Designing a nanobody against an AbiEii/AbiGii family toxin

The target is a bacterial nucleotidyl transferase of the AbiEii/AbiGii toxin family, possibly a single domain of it.

Target sequence: MYVFQGVLLSEELDVLKLVAQILDEQEISYMITGSIAANYYTIPRMTRDIDVIVELHSDVIDNTYTAFKSEFYIDRQMISEAIAKQSSFNIIHNKTLVKVDFIVKKDSEYRREEFGRRKRVEIDEASINITAPEDLIISKLYWAKDSHSEMQLRDVKNLSEDLCNINRPYLEKWVKKLGLEKIYEEALK

Starting nanobody: EVQLVESGGGVVQPGGSLRLSCAASGFTYIVLISYWYRQAAGIERELIARITLFGAINYVDSVKGRFTISRDNSENTMYLQMNSLRAEDTGLYYCAKRYRLSEDETIKIWGQGTLVTVSS

Here is the predicted structure of the unmutated complex.
């Protein structure tokens, strides 16, 4: 059974590639995060959601809506509200019902640094912007700090153990600044 | 039953090159991650390079720019191209691969090692 040629990943990967293509054509800065990014760096697992951090401003709402509307359910008012509140909105691929969560980038010191560290990689012949591995660890710790999700903690452990040359000073700095020391220690047990 | 066999080790002068191979036999499973480790005398085995199913590559700083991991189209054989070799690169080189056994289980299989000696 081929993992990225099998039924397990084909729909989500196709939607990811389409979303990345549209964002590039519209010159919208973005990066993939969440479980898709984890699948790139470490042991892949099934995931239902595509998580995308985007830099969006009100002047591109119409272009964004128009670029996605032919293949996705997308709501112009939800985009406008997400930009105003620096929150999130989703779109749904009409043919597959795959959901894509867009998270509007917040303007803070960490979020600017995280976004600036994004990497351009190839996934199945498509060129895609993805979060750096240290920032993926931080994101998963942030999610796990209240839930104590075994899946998120396992992802952190896998990323920490299977990658050479993690930037430890950078990671430890932000783990401390964001109050994630306790959950990070739990993940490494 | 999966077996991994390294080859391509030998004696080489400083500044020289070697290409290691890791051949897999008996596999019926998808390879999720392929690794190269090395072990110098009296030191614990260390991870030096890896490549994931989707092509993410990572190297330890001491080999970055000098070593290159690659694999064939079938992923039956992977390689480590070692250039600009130094005396400190001397050691046993092991390949390892993580296979998916089922939706929830993986296993990591090790090769037996191939010796690389860098000496003048």
């Amino acid at each position: 059974m081929y993992v990225f040629q099998g039924v397990l990943l084909s729909e989500e990967l196709d939607v990811l590639k389409l979303v990345a293509q549209i964002l590039d054509e519209q010159e919208i800065s973005y990066m993939i995060t969440g479980s898709i990014a984890a699948n790139y760096y470490t042991i892949p697992r099934m995931t239902r959601d595509i998580d995308v951090i985007v830099e969006l401003h009100s002047d591109v709402i119409d272009n964004t809506y128009t670029a996605f509307k032919s293949e996705f359910y997308i709501d112009r008012q939800m985009i406008s509200e997400a930009i105003a509140k620096q929150s999130s909105f989703n779109i749904i691929h009409n043919k597959t019902l795959v959901k894509v969560d867009f998270i509007v980038k917040k303007d803070s010191e960490y979020r600017r640094e995280e976004f600036g560290r994004r990497k351009r990689v190839e996934i199945d012949e498509a060129s895609i912007n993805i979060t750096a591995p240290e920032d993926l660890i931080i994101s998963k710790l942030y999610w796990a700090k209240d839930s104590h999700s075994e899946m998120q903690l396992r992802d952190v452990k896998n990323l920490s153990e299977d990658l050479c040359n993690i930037n430890r000073p950078y990671l430890e700095k932000w783990v401390k600044k964001l109050g994630l020391e306790k959950i990070y220690e739990e993940a490494l047990k | 039953e999966v077996q991994l066999v390294e080859s391509g080790g030998g004696v080489v002068q400083p500044g020289g090159s070697l290409r290691l191979s890791c051949a897999a036999s008996g596999f019926t499973y998808i390879v999720l991650i392929s690794y190269w480790y090395r072990q110098a005398a009296g030191i614990e085995r260390e991870l030096i390079a890896r490549i994931t199913l989707f092509g993410a590559i990572n190297y330890v700083d001491s080999v970055k720019g000098r070593f290159t991991i690659s694999r064939d189209n079938s992923e039956n054989t992977m390689y480590l191209q070692m250039n600009s070799l130094r005396a400190e690169d001397t050691g046993l080189y092991y390949c390892a691969k993580r296979y998916r056994l089922s939706e929830d289980e993986t296993i990591k299989i090790w090769g037996q090692g191939t010796l690389v000696t860098v000496s003048s």

The site centers on two target stretches, N39 to P44 and E161 to N165, each passing from helix into loop. The nanobody initially meets the first with all three CDRs, and the second with CDR1, CDR2 and its framework. Numbering is sequential along each chain and follows no antibody scheme. All structures and outcomes here are computed, not measured.

What does L53Y, in CDR2, do to the starting design?

Prediction: The modelled interface improves, and the substitution is kept. The leucine rests against target V3, whereas the tyrosine finds no lasting partner, so the contacts do not explain the gain.

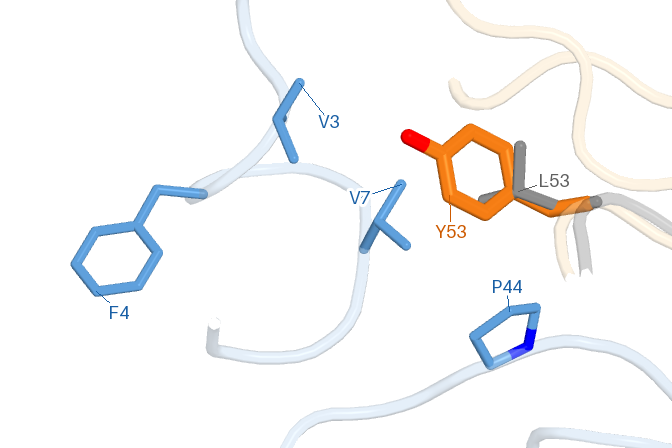
L53Y near target V3, F4, V7 and P44, with the old side chain gray, the new one orange and target residues blue. Only one of the repeated predictions is pictured each time, with dashes for its possible hydrogen bonds; only those that persist from model to model count as bonds in the text.

What happens when S34E in CDR1 and N58D in CDR2 are added?

Prediction: Predicted affinity rises, and both substitutions are carried forward. Position 34 has no stable target contact before or after. Binder D58 keeps the asparagine's packing and backbone hydrogen bond with target C164, but gives up L163 and N165. This mutant alone cannot show which substitution helps.

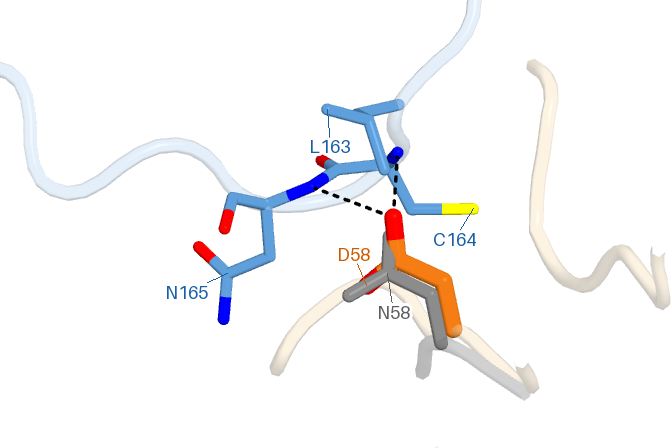
N58D beside target L163, C164 and N165.

How does D58W, at the same CDR2 position, compare with the best design so far?

Prediction: Predicted affinity falls sharply, so D58 stays. Tryptophan lies against target C164 and N165 without the backbone hydrogen bond. The nanobody shifts, its Y35 losing target D162 and its R50 losing L163, which suggests that the large ring does not fit the original arrangement.

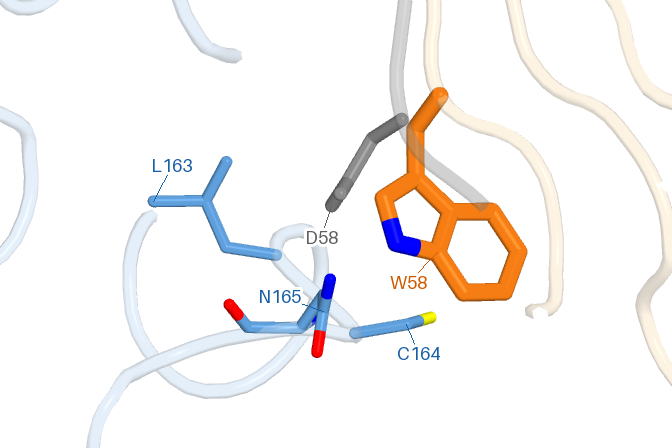
D58W beside target L163, C164 and N165.

What is the effect of F54G in CDR2?

Prediction: The modelled interface deteriorates greatly, and F54 is retained. Its ring contacts target V7, L8, N39 and Y40, while glycine holds none of them. The likely cost is the loss of buried surface, perhaps along with a more flexible loop.

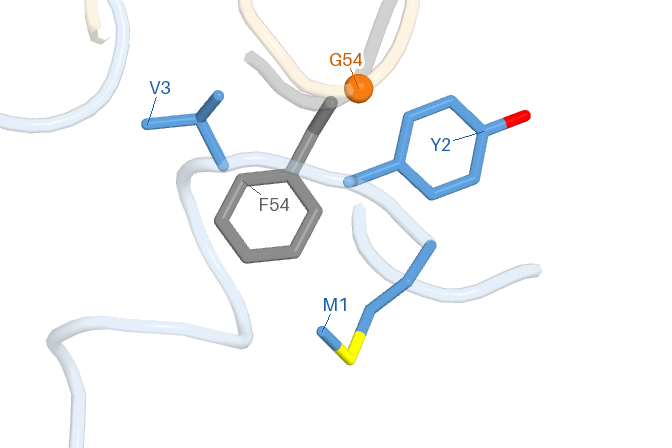
F54G, with the old binder laid onto the new pose, and target M1, Y2 and V3.

How do R100H and L101N fare together in CDR3?

Prediction: The pair is predicted to be deleterious and is dropped. Binder R100 hydrogen-bonds to the backbone of target P44, but the shorter histidine only grazes I43 and P44. Position 101 loses its faint contact with target F4. The missing hydrogen bond is a plausible cause, though neither substitution is tested alone.

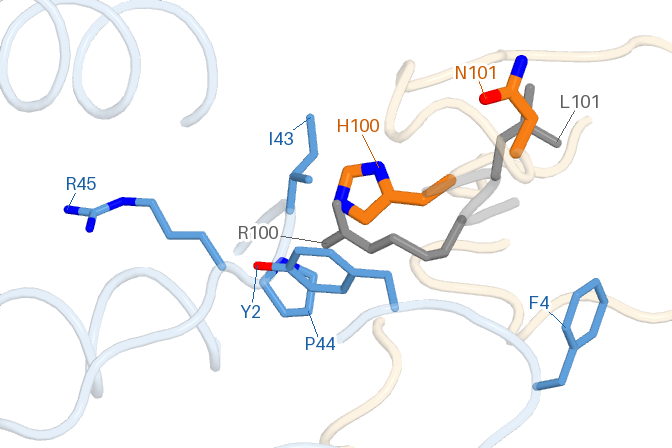
R100H and L101N with target Y2, F4, I43, P44 and R45.

What follows from D58N, which restores the original CDR2 residue while leaving E34 in place?

Prediction: Predicted affinity decreases, and the aspartate remains. Asparagine still bonds to the backbone of target C164 and regains L163, but binder Y35 loses its hydrogen bond and packing with target D162. This isolates a benefit of D58. Since the two side chains are similar in size, charge or hydrogen-bonding pattern probably makes the difference.

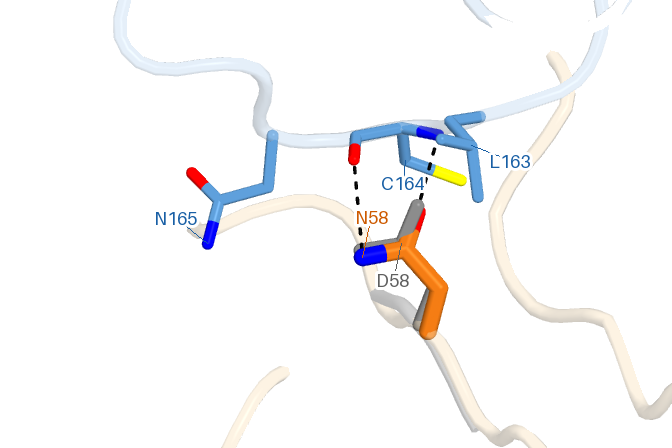
D58N beside target L163, C164 and N165.

What does S102L do in CDR3?

Prediction: It is predicted to be neutral and is not adopted. Serine only brushes target F4, and leucine makes no persistent contact, so the added hydrophobic surface appears to go unused.

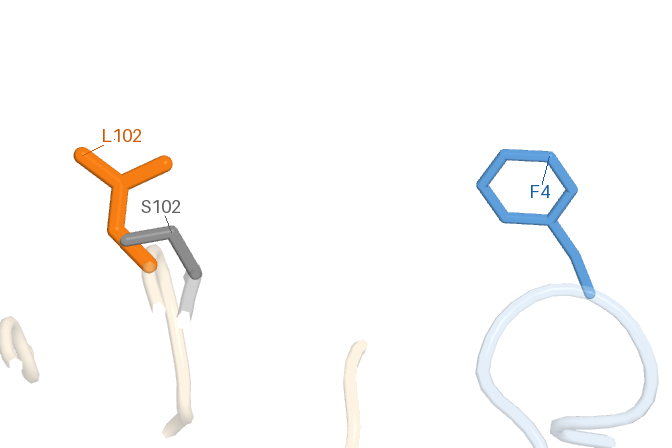
S102L near target F4.

How does the design respond to I33H in CDR1 with D58I in CDR2?

Prediction: This mutant is far inferior by the score and is discarded. It cannot be placed reliably on the target, so its contacts are unknown. Histidine brings polarity where I33 lies against target T42 and I43, and an isoleucine side chain at 58 cannot hydrogen-bond. Either could be responsible.

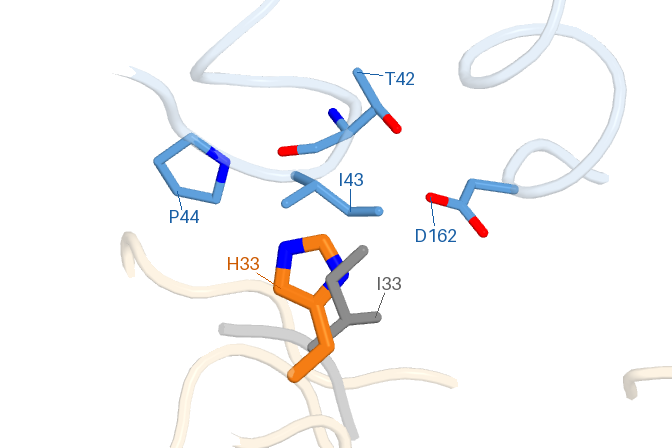
I33H with target T42, I43, P44 and D162.

What comes of Y29F, which removes a hydroxyl group from CDR1?

Prediction: Predicted affinity falls steeply, so Y29 stays. Neither ring has a steady hold on the target, yet the nanobody moves. Its L32 and I33 lose their packing along target T42 to P44, while its R98 gains salt bridges to E161 and D162. The hydroxyl may support the shape of CDR1, but direct contacts offer no explanation.

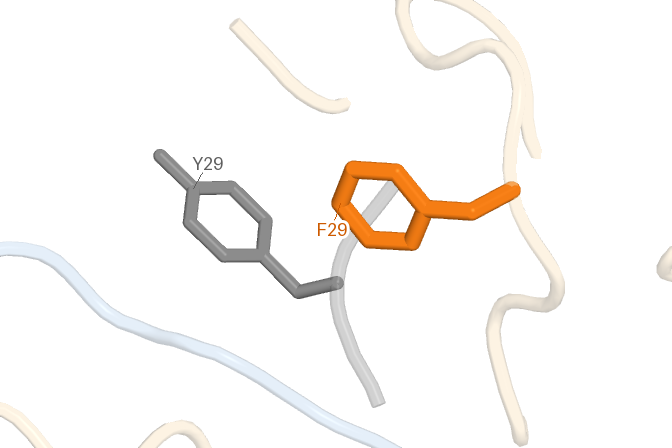
Y29F, with the old binder laid onto the new pose and no target residue close enough to draw.

What is the result of G55N in CDR2 with S102Y in CDR3?

Prediction: The modelled interface deteriorates, and neither substitution is kept. The light contacts of binder G55 with target Y40 and of binder S102 with target F4 disappear. Nearby, binder Y53 and F54 both lose contact with target V7, and F54 also loses L8. A disturbed CDR2 turn is possible, though the two effects cannot be separated.

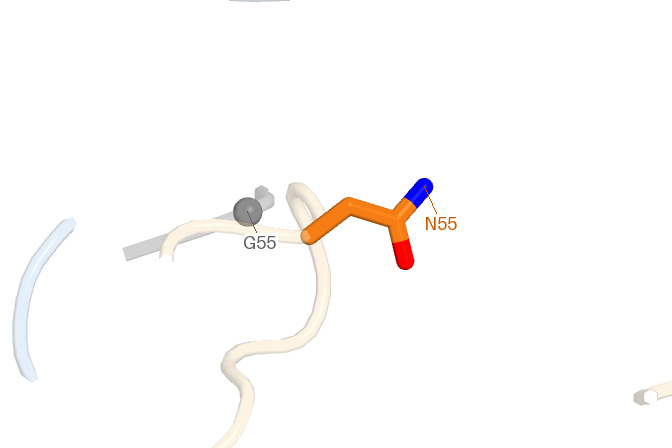
G55N, with no target residue close enough to draw.

How does I30M in CDR1 compare?

Prediction: Predicted affinity decreases, leaving I30 in place. Both side chains touch target Q5, although binder F54 loses target V7 in the mutant. Flexible methionine may brace the loop less well than branched isoleucine.

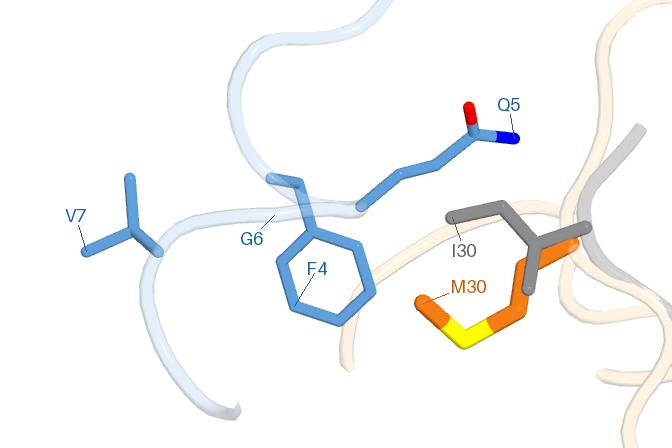
I30M with target F4, Q5, G6 and V7.

What does A56G, the removal of a methyl group from CDR2, do?

Prediction: Predicted affinity increases, and this mutant becomes the best design so far. Alanine sits against target Y40 and Y41, whereas glycine only skims Y40. Binder T52 now packs against Y40, and binder Y53 and F54 reach target P44, although binder R50 loses packing with D162 and L163, and F54 with L8. Glycine may let the loop settle differently along the Y40 to P44 stretch.

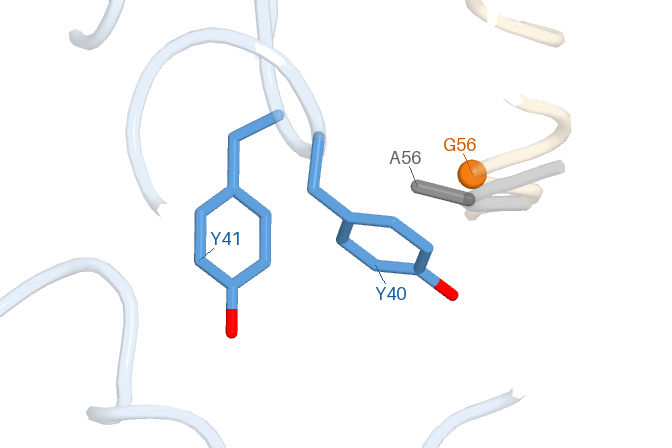
A56G beside target Y40 and Y41.

With G56 in place, what happens on adding I33L in CDR1 and G55V in CDR2?

Prediction: The pair is predicted to be strongly deleterious and is set aside. No dependable pose emerges to compare with the contacts of I33 on target T42 and I43, or G55 on target Y40. Leucine changes the branching at a packed position, and valine restricts a backbone that may need glycine's freedom. Either might account for the loss.

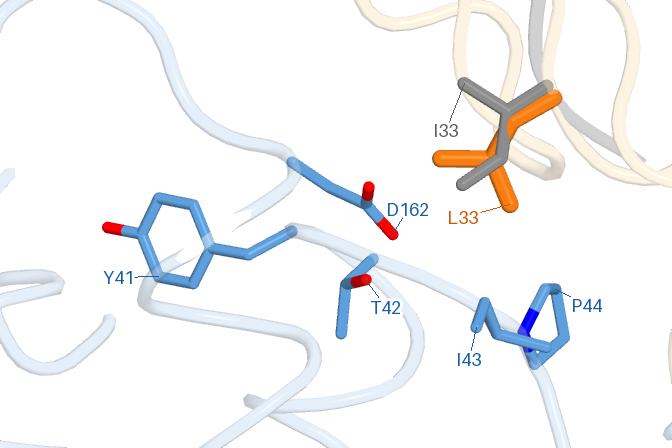
I33L with target Y41, T42, I43, P44 and D162.

How does D58N behave now that CDR2 carries G56?

Prediction: Predicted affinity falls by a wide margin, and D58 again stays. Asparagine preserves both the packing and the backbone hydrogen bond with target C164, but the nanobody changes position. The local contacts do not explain the penalty, although it agrees with the earlier preference for aspartate.

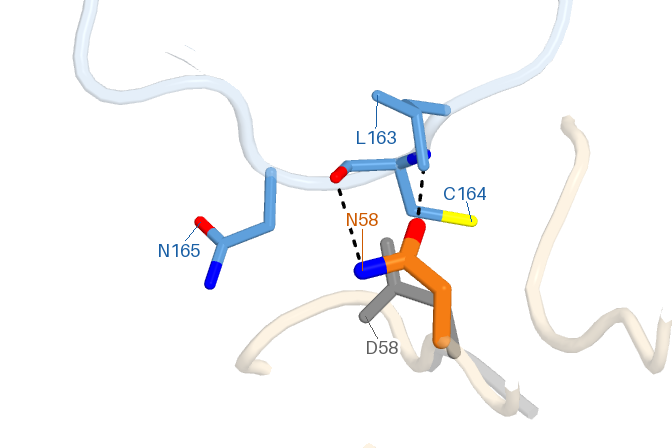
D58N with target L163, C164 and N165.

What do the adjacent CDR2 substitutions D58I and Y59L produce?

Prediction: The mutant is far inferior by the score and is not pursued. Its placement is too uncertain to assign contacts. In the best design so far, D58 bonds to the backbone of target C164, and the backbone of Y59 bonds to target N165. Leucine could in principle keep the latter bond, so suspicion leans toward D58I, without proof.

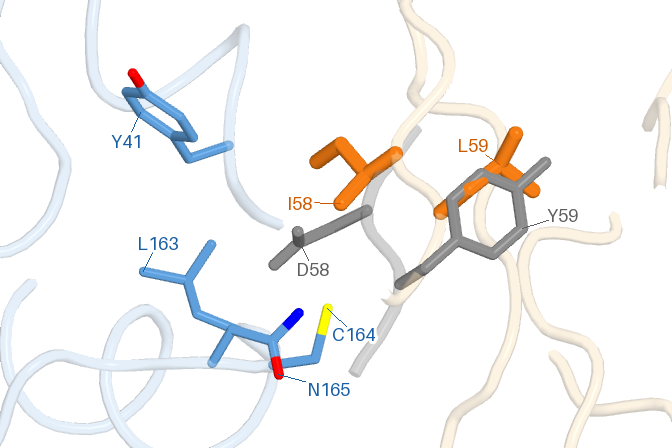
D58I and Y59L with target Y41, L163, C164 and N165.

What is the effect of Y53I with G56Y, both in CDR2?

Prediction: Predicted affinity is about unchanged, and the pair is not adopted. Position 53 trades target P44 for V3, while Y56 spreads over target Y40, Y41 and L163. In the shifted pose, binder R50 gains a salt bridge to target D162, but binder T52 loses its packing against Y40 and Y41. Gains and losses may cancel.

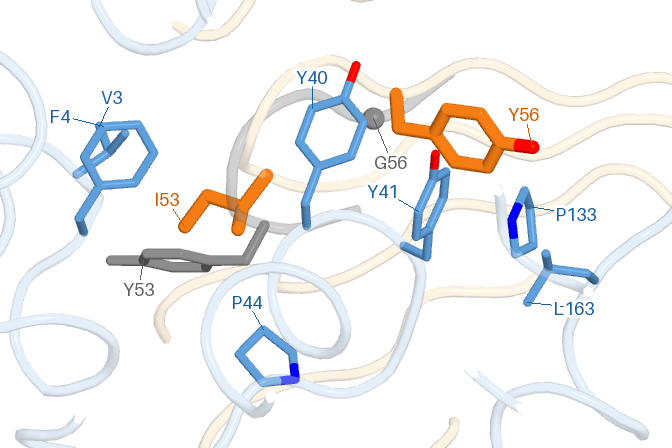
Y53I and G56Y with target residues including V3, Y40, Y41, P44 and L163.

The best design overall carries S34E, L53Y, A56G and N58D. Its predicted affinity is far above that of the start, and its interface is modelled with moderate confidence.

Final nanobody: EVQLVESGGGVVQPGGSLRLSCAASGFTYIVLIEYWYRQAAGIERELIARITYFGGIDYVDSVKGRFTISRDNSENTMYLQMNSLRAEDTGLYYCAKRYRLSEDETIKIWGQGTLVTVSS

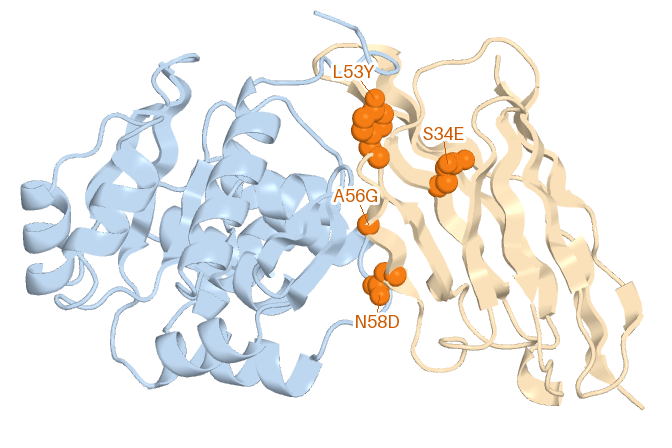
The final complex, with the target pale blue, the binder pale orange and side chains that differ from the start as orange spheres.

The predictions favor a binder that covers target N39 to P44 with hydrophobic and aromatic side chains, here L32, I33, Y53 and F54, while R50, T52 and R100 hydrogen-bond to the target backbone. Along target D162 to N165 they favor mostly polar partners: binder Y35 for D162, D58 for the C164 backbone, and Y59 and D61 for N165, with L47 packing alongside. Many of these positions are never varied, and the clearest evidence supports aspartate at 58 and the ring at 54. At binder position 56, glycine is preferred to alanine, although tyrosine is tolerated together with I53.

The predictions argue against replacing binder D58, even with asparagine, against stripping the F54 side chain, and against the seemingly mild Y29F and I30M. Substitutions at I33, G55 and R100 also look risky, though that evidence comes only from double mutants.